# Designing a nanobody against a YdhG-like protein

The target is a bacterial YdhG-like domain-containing protein.

Target sequence: MTNIETFAAVFDRLKQIAQRYADKLIVSKDSPGNYYLDTNYIRDNERALFFGAVQVKKYYVSYHLMPLYVFPELKETISPQLKKRMQGKACFNFRSVNEELFKELAELSDRGLAKYQEAGYI

Starting nanobody, numbered sequentially along the chain: QVQLQESGGGLVQPGGSLRLSCAASGSLSKYYNLGWYRQPPGKQREWVATITSDGRTNYADSVKGRFAISRDNAKNTVYLQMNDLKPEDTAVYYCNARDGGDESWGQGTQVTVSS

All structures and binding effects described here come from computation, not from measurement.

## Round 1: Tyr32 to Lys

Mutating the binder's Tyr32 to Lys, in CDR1, is predicted to weaken binding greatly. The tyrosine lies against the target's Val27, Ser28, Lys29 and Asp30, whereas the lysine variant has no reliable docking position. A thin, flexible chain probably cannot cover this stretch as a ring does. The starting design remains the running best.

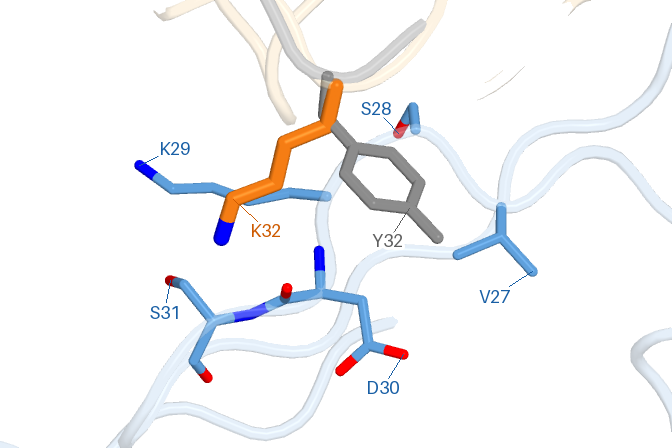
Tyr32 to Lys, overlaid on the earlier pose beside target Val27 to Ser31, with the old side chain gray, the new one orange and target residues blue. These views use one predicted model apiece and draw its polar contacts as dashes; some don't hold up in repeat predictions, and the text doesn't count them.

## Round 2: Asp99 to Thr and Gly100 to Trp

With two CDR3 mutations, Asp99 to Thr and Gly100 to Trp, the nanobody is predicted to bind far worse. Asp99 forms a salt bridge with target Lys29, and Gly100 makes a backbone-to-backbone hydrogen bond with target Ser28. The variant cannot be placed with confidence. Lost charge or added bulk could be responsible, and neither mutation is kept.

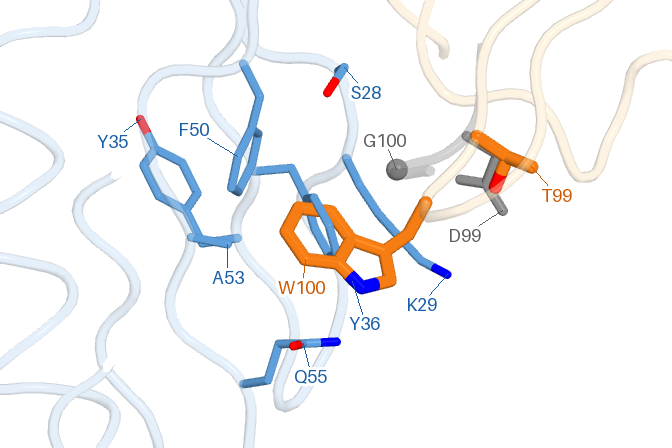
Asp99 to Thr and Gly100 to Trp, overlaid on the earlier pose near target Ser28, Lys29 and Tyr36.

## Round 3: Asn33 to Gln and Thr52 to Lys

Asn33 to Gln in CDR1, together with Thr52 to Lys in CDR2, is predicted to bind much more weakly. Asn33 hydrogen-bonds to the backbone of target Val27 and rests on Ser28, while Thr52 has no lasting contact. The new complex is too uncertain to inspect. Glutamine may overreach the backbone partner, but the lysine could also be at fault, and both are dropped.

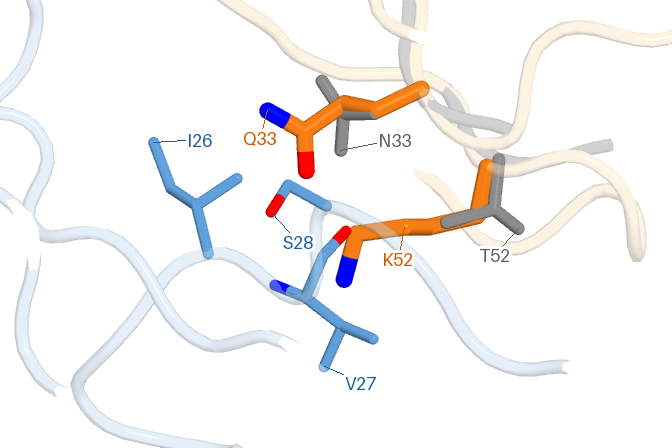
Asn33 to Gln and Thr52 to Lys, overlaid on the earlier pose near target Ile26, Val27 and Ser28.

## Round 4: Asn58 to Arg

The CDR2 mutation Asn58 to Arg is predicted to strengthen binding. The asparagine makes no consistent contact, but the arginine hydrogen-bonds to the backbones of target Asp23 and Leu25. Its long side chain ends in several hydrogen-bond donors, which likely lets it reach carbonyl oxygens that asparagine cannot. This design becomes the running best.

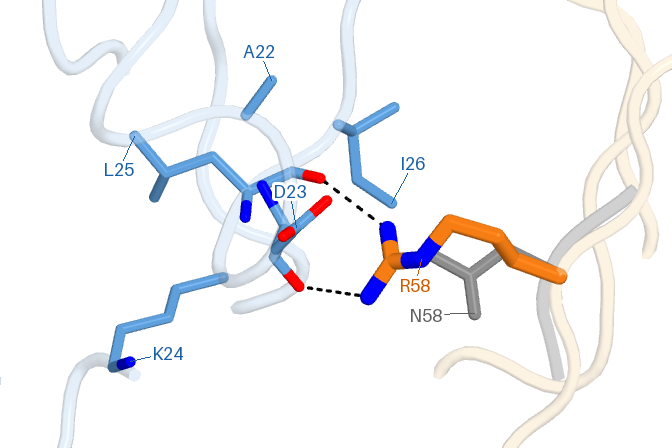
Asn58 to Arg beside the target segment from Ala22 to Ile26.

## Round 5: Asp99 to Glu

After Asp99 to Glu in CDR3, the nanobody is predicted to bind more tightly. Both acids lie against target Lys29 and form a salt bridge with it. The differences appear elsewhere: binder Glu103 gains a hydrogen bond to the backbone of target Ala48, and binder Trp105 now packs on target Glu46. The extra methylene may let the loop settle while keeping its charge pair. Glu99 joins Arg58 in the running best.

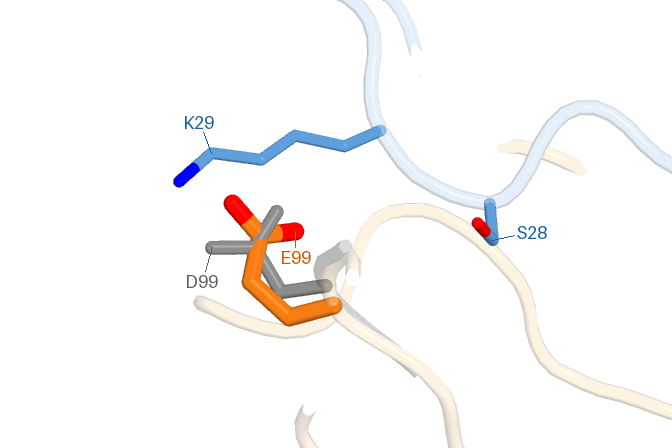
Asp99 to Glu with target Ser28 and Lys29.

## Round 6: Arg98 to Ala

Changing Arg98 to Ala in CDR3 is predicted to weaken binding severely. The arginine lies on target Ser28 and forms a salt bridge with target Asp38. Alanine has neither the reach nor the charge for this, and no trustworthy binding mode emerges. Arg98 appears to be an anchor, and it stays.

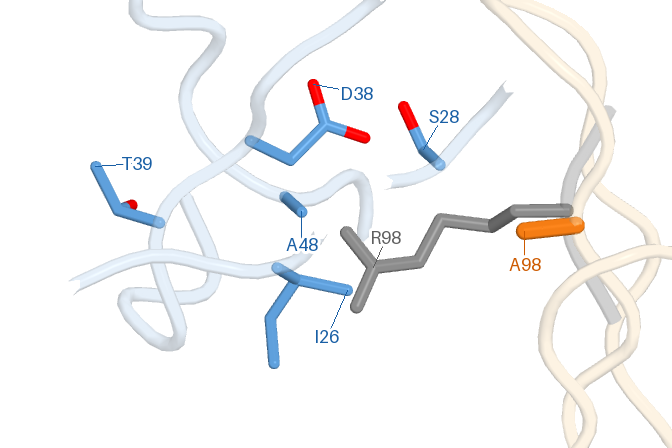
Arg98 to Ala near target Ile26, Ser28 and Asp38.

## Round 7: Tyr32 to Leu

A nanobody carrying Tyr32 to Leu is predicted to bind far worse than the running best. The tyrosine's packing along target Val27 to Asp30 gives way to an uncertain placement of the whole binder. Hydrophobicity alone is apparently not enough, and the flat ring or its hydroxyl may matter on this largely polar stretch. Tyr32 is retained.

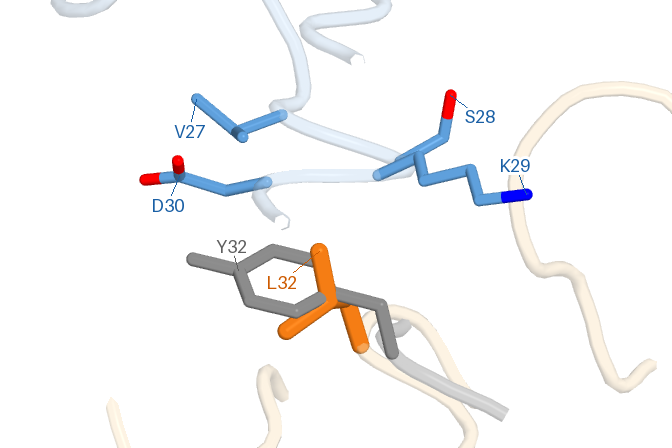
Tyr32 to Leu against target Val27, Ser28, Lys29 and Asp30.

## Round 8: Asn33 to Tyr and Arg58 to Ser

Combining Asn33 to Tyr with Arg58 to Ser is predicted to weaken binding sharply. Both original residues hydrogen-bond to the target's backbone, Asn33 at Val27 and Arg58 at Asp23 and Leu25. The variant finds no convincing pose. Tyrosine may be too large and serine too short, but their effects cannot be separated, and both are discarded.

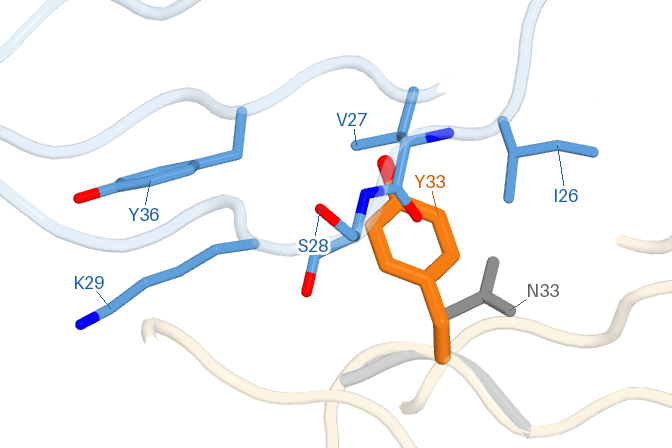
Asn33 to Tyr, overlaid on the earlier pose near target Ile26 to Lys29 and Tyr36.

## Round 9: Arg58 to Asn

With the reversion Arg58 to Asn, the design is predicted to bind more weakly. The hydrogen bonds to target Asp23 and Leu25 disappear, along with the packing on Asp23, and binder Trp105 no longer rests on target Glu46. This mirrors round 4 and suggests that the arginine still helps when Glu99 is present. The running best keeps Arg58.

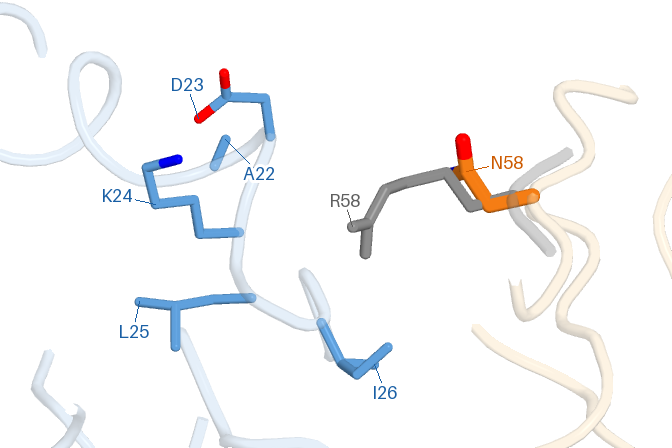
Arg58 to Asn beside target Ala22 to Ile26.

## Round 10: Tyr32 to Ser

Tyr32 to Ser is predicted to bind worse, though the loss is smaller than with lysine or leucine. Serine touches target Lys29 and hydrogen-bonds to the backbone of Asp30, but gives up Val27 and Ser28. Farther away, binder Gln44, Glu103 and Trp105 lose contacts with target Tyr41, Ala48 and Glu46, respectively. A small polar group seems to fit here without replacing the ring's coverage, so the tyrosine stays.

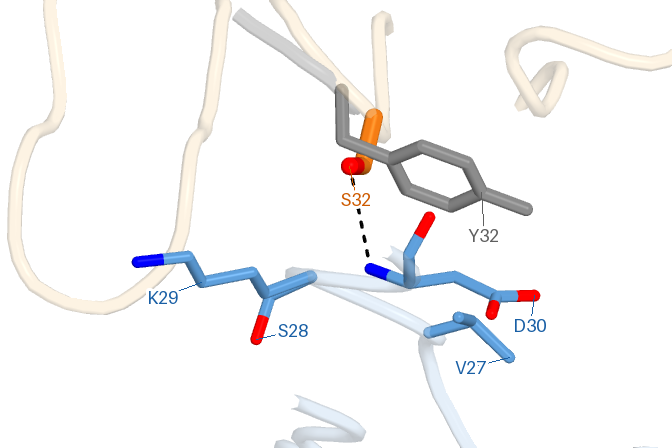
Tyr32 to Ser against target Val27 to Asp30.

## Round 11: Tyr32 to Asp and Glu99 to Val

The pair Tyr32 to Asp and Glu99 to Val is predicted to bind much more weakly. Both original residues touch target Lys29, the glutamate through a salt bridge, and without them the docking is unresolved. Valine cannot pair with a charge, and aspartate might be repelled by target Asp30. Either could contribute, and the running best is unchanged.

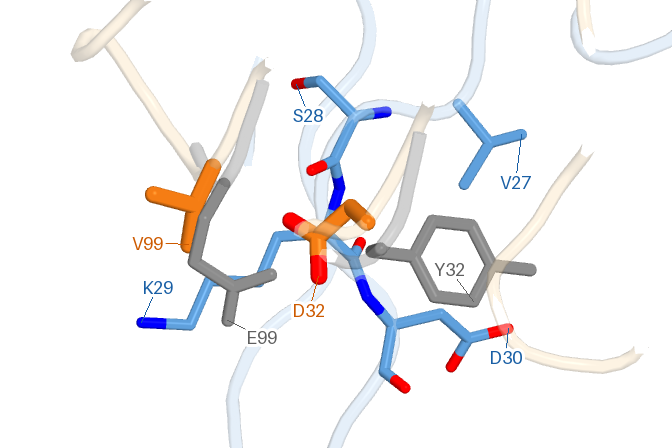
Tyr32 to Asp and Glu99 to Val, overlaid on the earlier pose near target Val27 to Asp30.

## Round 12: Glu103 to Gln

Mutating Glu103 to Gln in CDR3 is predicted to leave binding about the same. The residue's hydrogen bond moves from the backbone of target Ala48 to that of Glu46. Binder Gln44 loses its contacts with target Tyr41 and Ile42, and Trp105 its packing on Glu46. These contacts, and the charge at position 103, therefore seem dispensable. With no gain, the mutation is not carried forward.

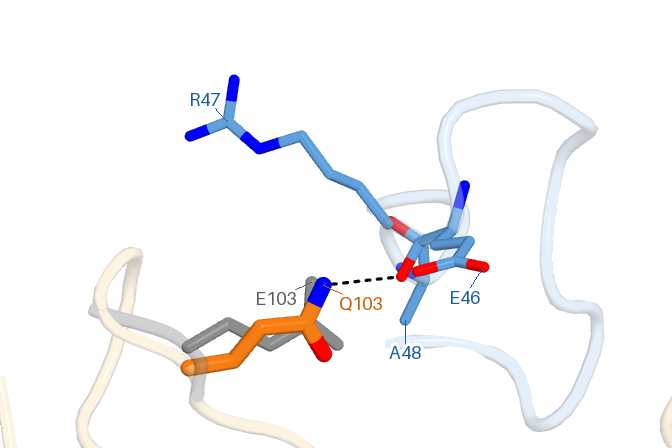
Glu103 to Gln near target Glu46, Arg47 and Ala48.

## Round 13: Arg98 to Phe and Glu103 to Gln

When Arg98 to Phe accompanies Glu103 to Gln, the nanobody is predicted to bind far worse. No dependable complex is obtained. Since Gln103 alone made little difference, the phenylalanine is the likely cause: it offers bulk, but no salt bridge to target Asp38. Neither mutation is adopted.

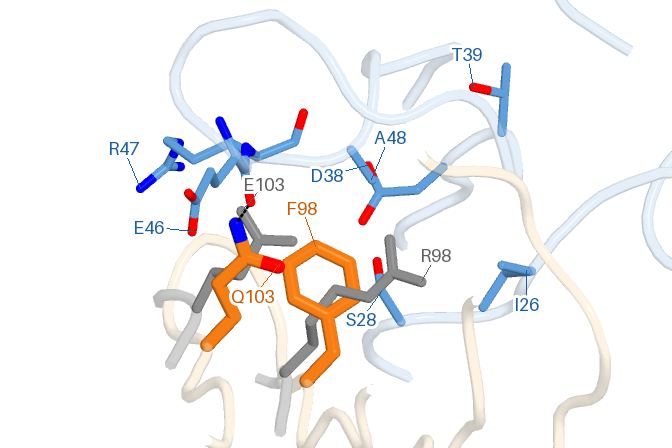
Arg98 to Phe and Glu103 to Gln with target Ser28, Asp38 and Glu46 to Ala48.

## Round 14: Arg58 to Asp and Arg98 to Ser

Making Arg58 to Asp and Arg98 to Ser together is predicted to weaken binding drastically. One arginine binds the target's backbone at Asp23 and Leu25, and the other pairs with target Asp38. Neither short replacement is suited to those roles, and the binder's position becomes uncertain. The loss agrees with the single mutations at both sites, and both arginines stay.

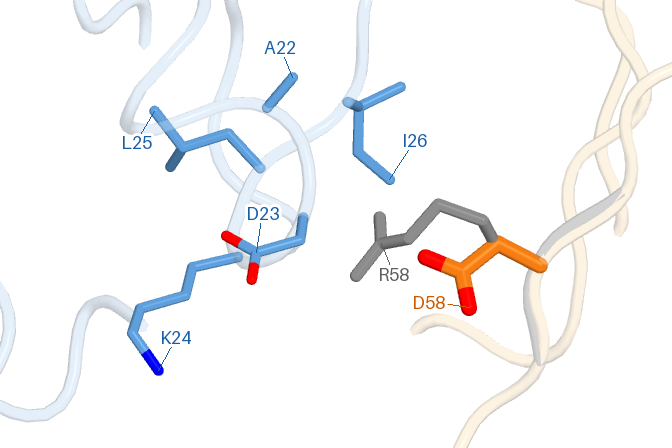
Arg58 to Asp, overlaid on the earlier pose beside target Ala22 to Ile26.

## Round 15: Gly100 to Glu

The CDR3 variant Gly100 to Glu is predicted to bind much more weakly. Glutamate packs on target Lys29 and forms a salt bridge with it, but the glycine's backbone hydrogen bond to Ser28 is gone. Binder Arg58 gains contact with target Lys24, while binder Arg45 and Trp105 lose packing on Ile42 and Glu46, respectively.

Glycine's small size and flexibility probably allow the two backbones to meet, and a new charge pair does not seem to compensate for separating them. Gly100 is kept.

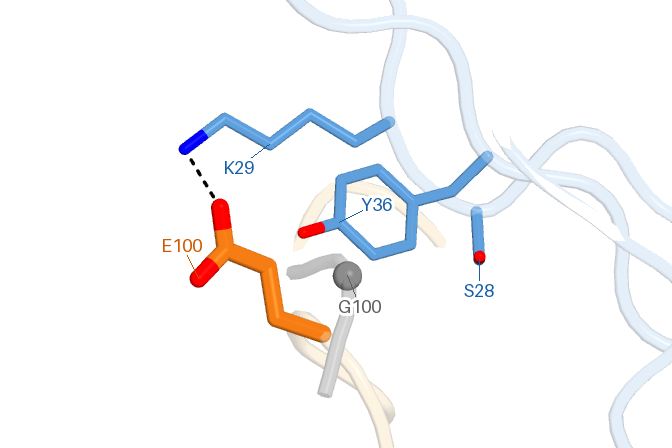
Gly100 to Glu near target Ser28, Lys29 and Tyr36.

## Round 16: Gly101 to Glu and Glu103 to Ser

Two CDR3 mutations, Gly101 to Glu and Glu103 to Ser, are together predicted to strengthen binding. Gly101 only grazes target Tyr36, whereas Glu101 forms a backbone hydrogen bond to target Arg47. Ser103 gives up the bond to target Ala48 and just brushes Arg47. Binder Gln44 and Arg45 lose contacts with target Ile42, and Trp105 its packing on Glu46.

Moving the acid may seat the loop better beside the positive Arg47, but the contacts do not fully explain the gain, and neither mutation can be credited alone. Both enter the running best.

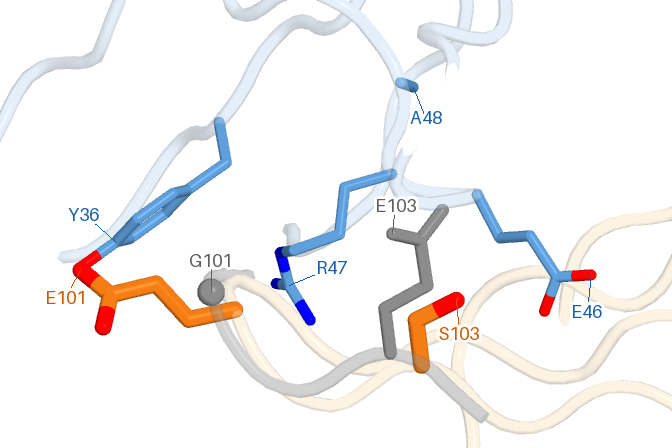
Gly101 to Glu and Glu103 to Ser near target Tyr36, Glu46, Arg47 and Ala48.

## Round 17: Arg98 to Tyr and Glu101 to Trp

Introducing Arg98 to Tyr and Glu101 to Trp is predicted to weaken binding greatly. The original residues engage target Ser28, Asp38 and Arg47, and the doubly aromatic variant has no well-defined pose. Losing the Asp38 salt bridge fits the earlier results at position 98, although the tryptophan may add to the damage. Both mutations are set aside.

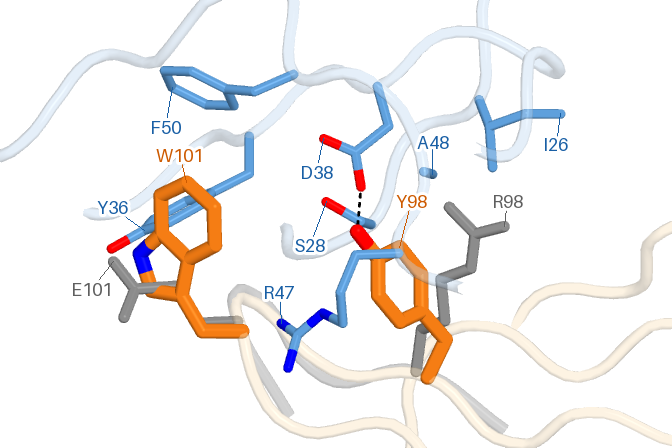
Arg98 to Tyr and Glu101 to Trp near target Ser28, Tyr36, Asp38 and Arg47.

## Round 18: Glu99 to Lys and Ser103 to Asn

With Glu99 to Lys and Ser103 to Asn, the design is predicted to bind far worse. In the running best, Glu99 lies against target Lys29 and Ser103 makes only glancing contact with Arg47. The variant's placement is unreliable. Repulsion between the two lysines is a plausible cause, but Asn103 is not tested alone. Neither is kept.

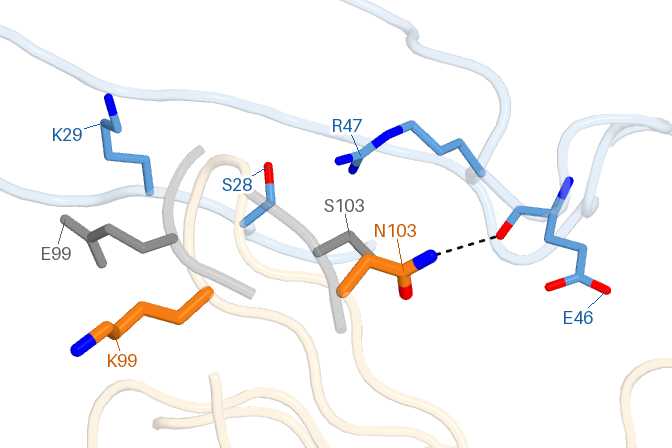
Glu99 to Lys and Ser103 to Asn with target Ser28, Lys29, Glu46 and Arg47.

## The final design

The best design overall comes from round 16 and carries Asn58 to Arg, Asp99 to Glu, Gly101 to Glu and Glu103 to Ser. It is predicted to bind much more tightly than the starting nanobody, with a confidently modelled interface.

Final sequence: QVQLQESGGGLVQPGGSLRLSCAASGSLSKYYNLGWYRQPPGKQREWVATITSDGRTRYADSVKGRFAISRDNAKNTVYLQMNDLKPEDTAVYYCNAREGEDSSWGQGTQVTVSS

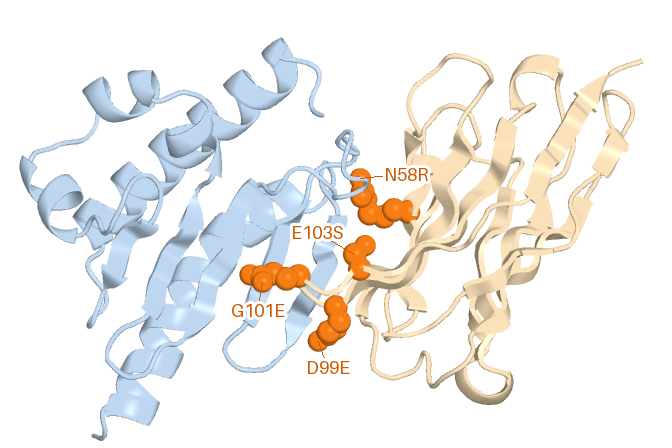
The whole final complex, with the target pale blue, the binder pale orange and side chains that differ from the start as orange spheres.

## What this target wants from a binder

The predictions favor a binder that grips the target's strand from Ile26 to Asp30, making good use of its backbone. Binder Tyr32 covers Val27 to Asp30 with its ring, Asn33 hydrogen-bonds to the backbone of Val27, and Gly100 pairs with the backbone of Ser28. Tyrosine and glycine outperform every replacement tried, while Asn33 is changed only in pairs, so its case is less certain.

Around this core, the predictions favor arginine at binder position 98 to pair with target Asp38, and arginine at 58 to reach the backbone of Asp23 and Leu25. Position 99 prefers an acid beside target Lys29, with glutamate ahead of aspartate, although the final model shows packing there without the salt bridge. Glu101 and Ser103 are favored as a pair near target Arg47.

Other binder residues support the modelled interface but are never varied. Trp47 and Thr50 rest on target Ile26, Trp47 also on Asn40, and Tyr37 and Trp105 on Ile42. Arg45 forms a salt bridge with target Glu46, and Trp105 hydrogen-bonds to its backbone.

The predictions argue against removing the ring at position 32, replacing either Arg58 or Arg98, or adding a side chain at 100. Neutral or positive residues at 99 also look unfavorable, though they are tried only alongside other mutations.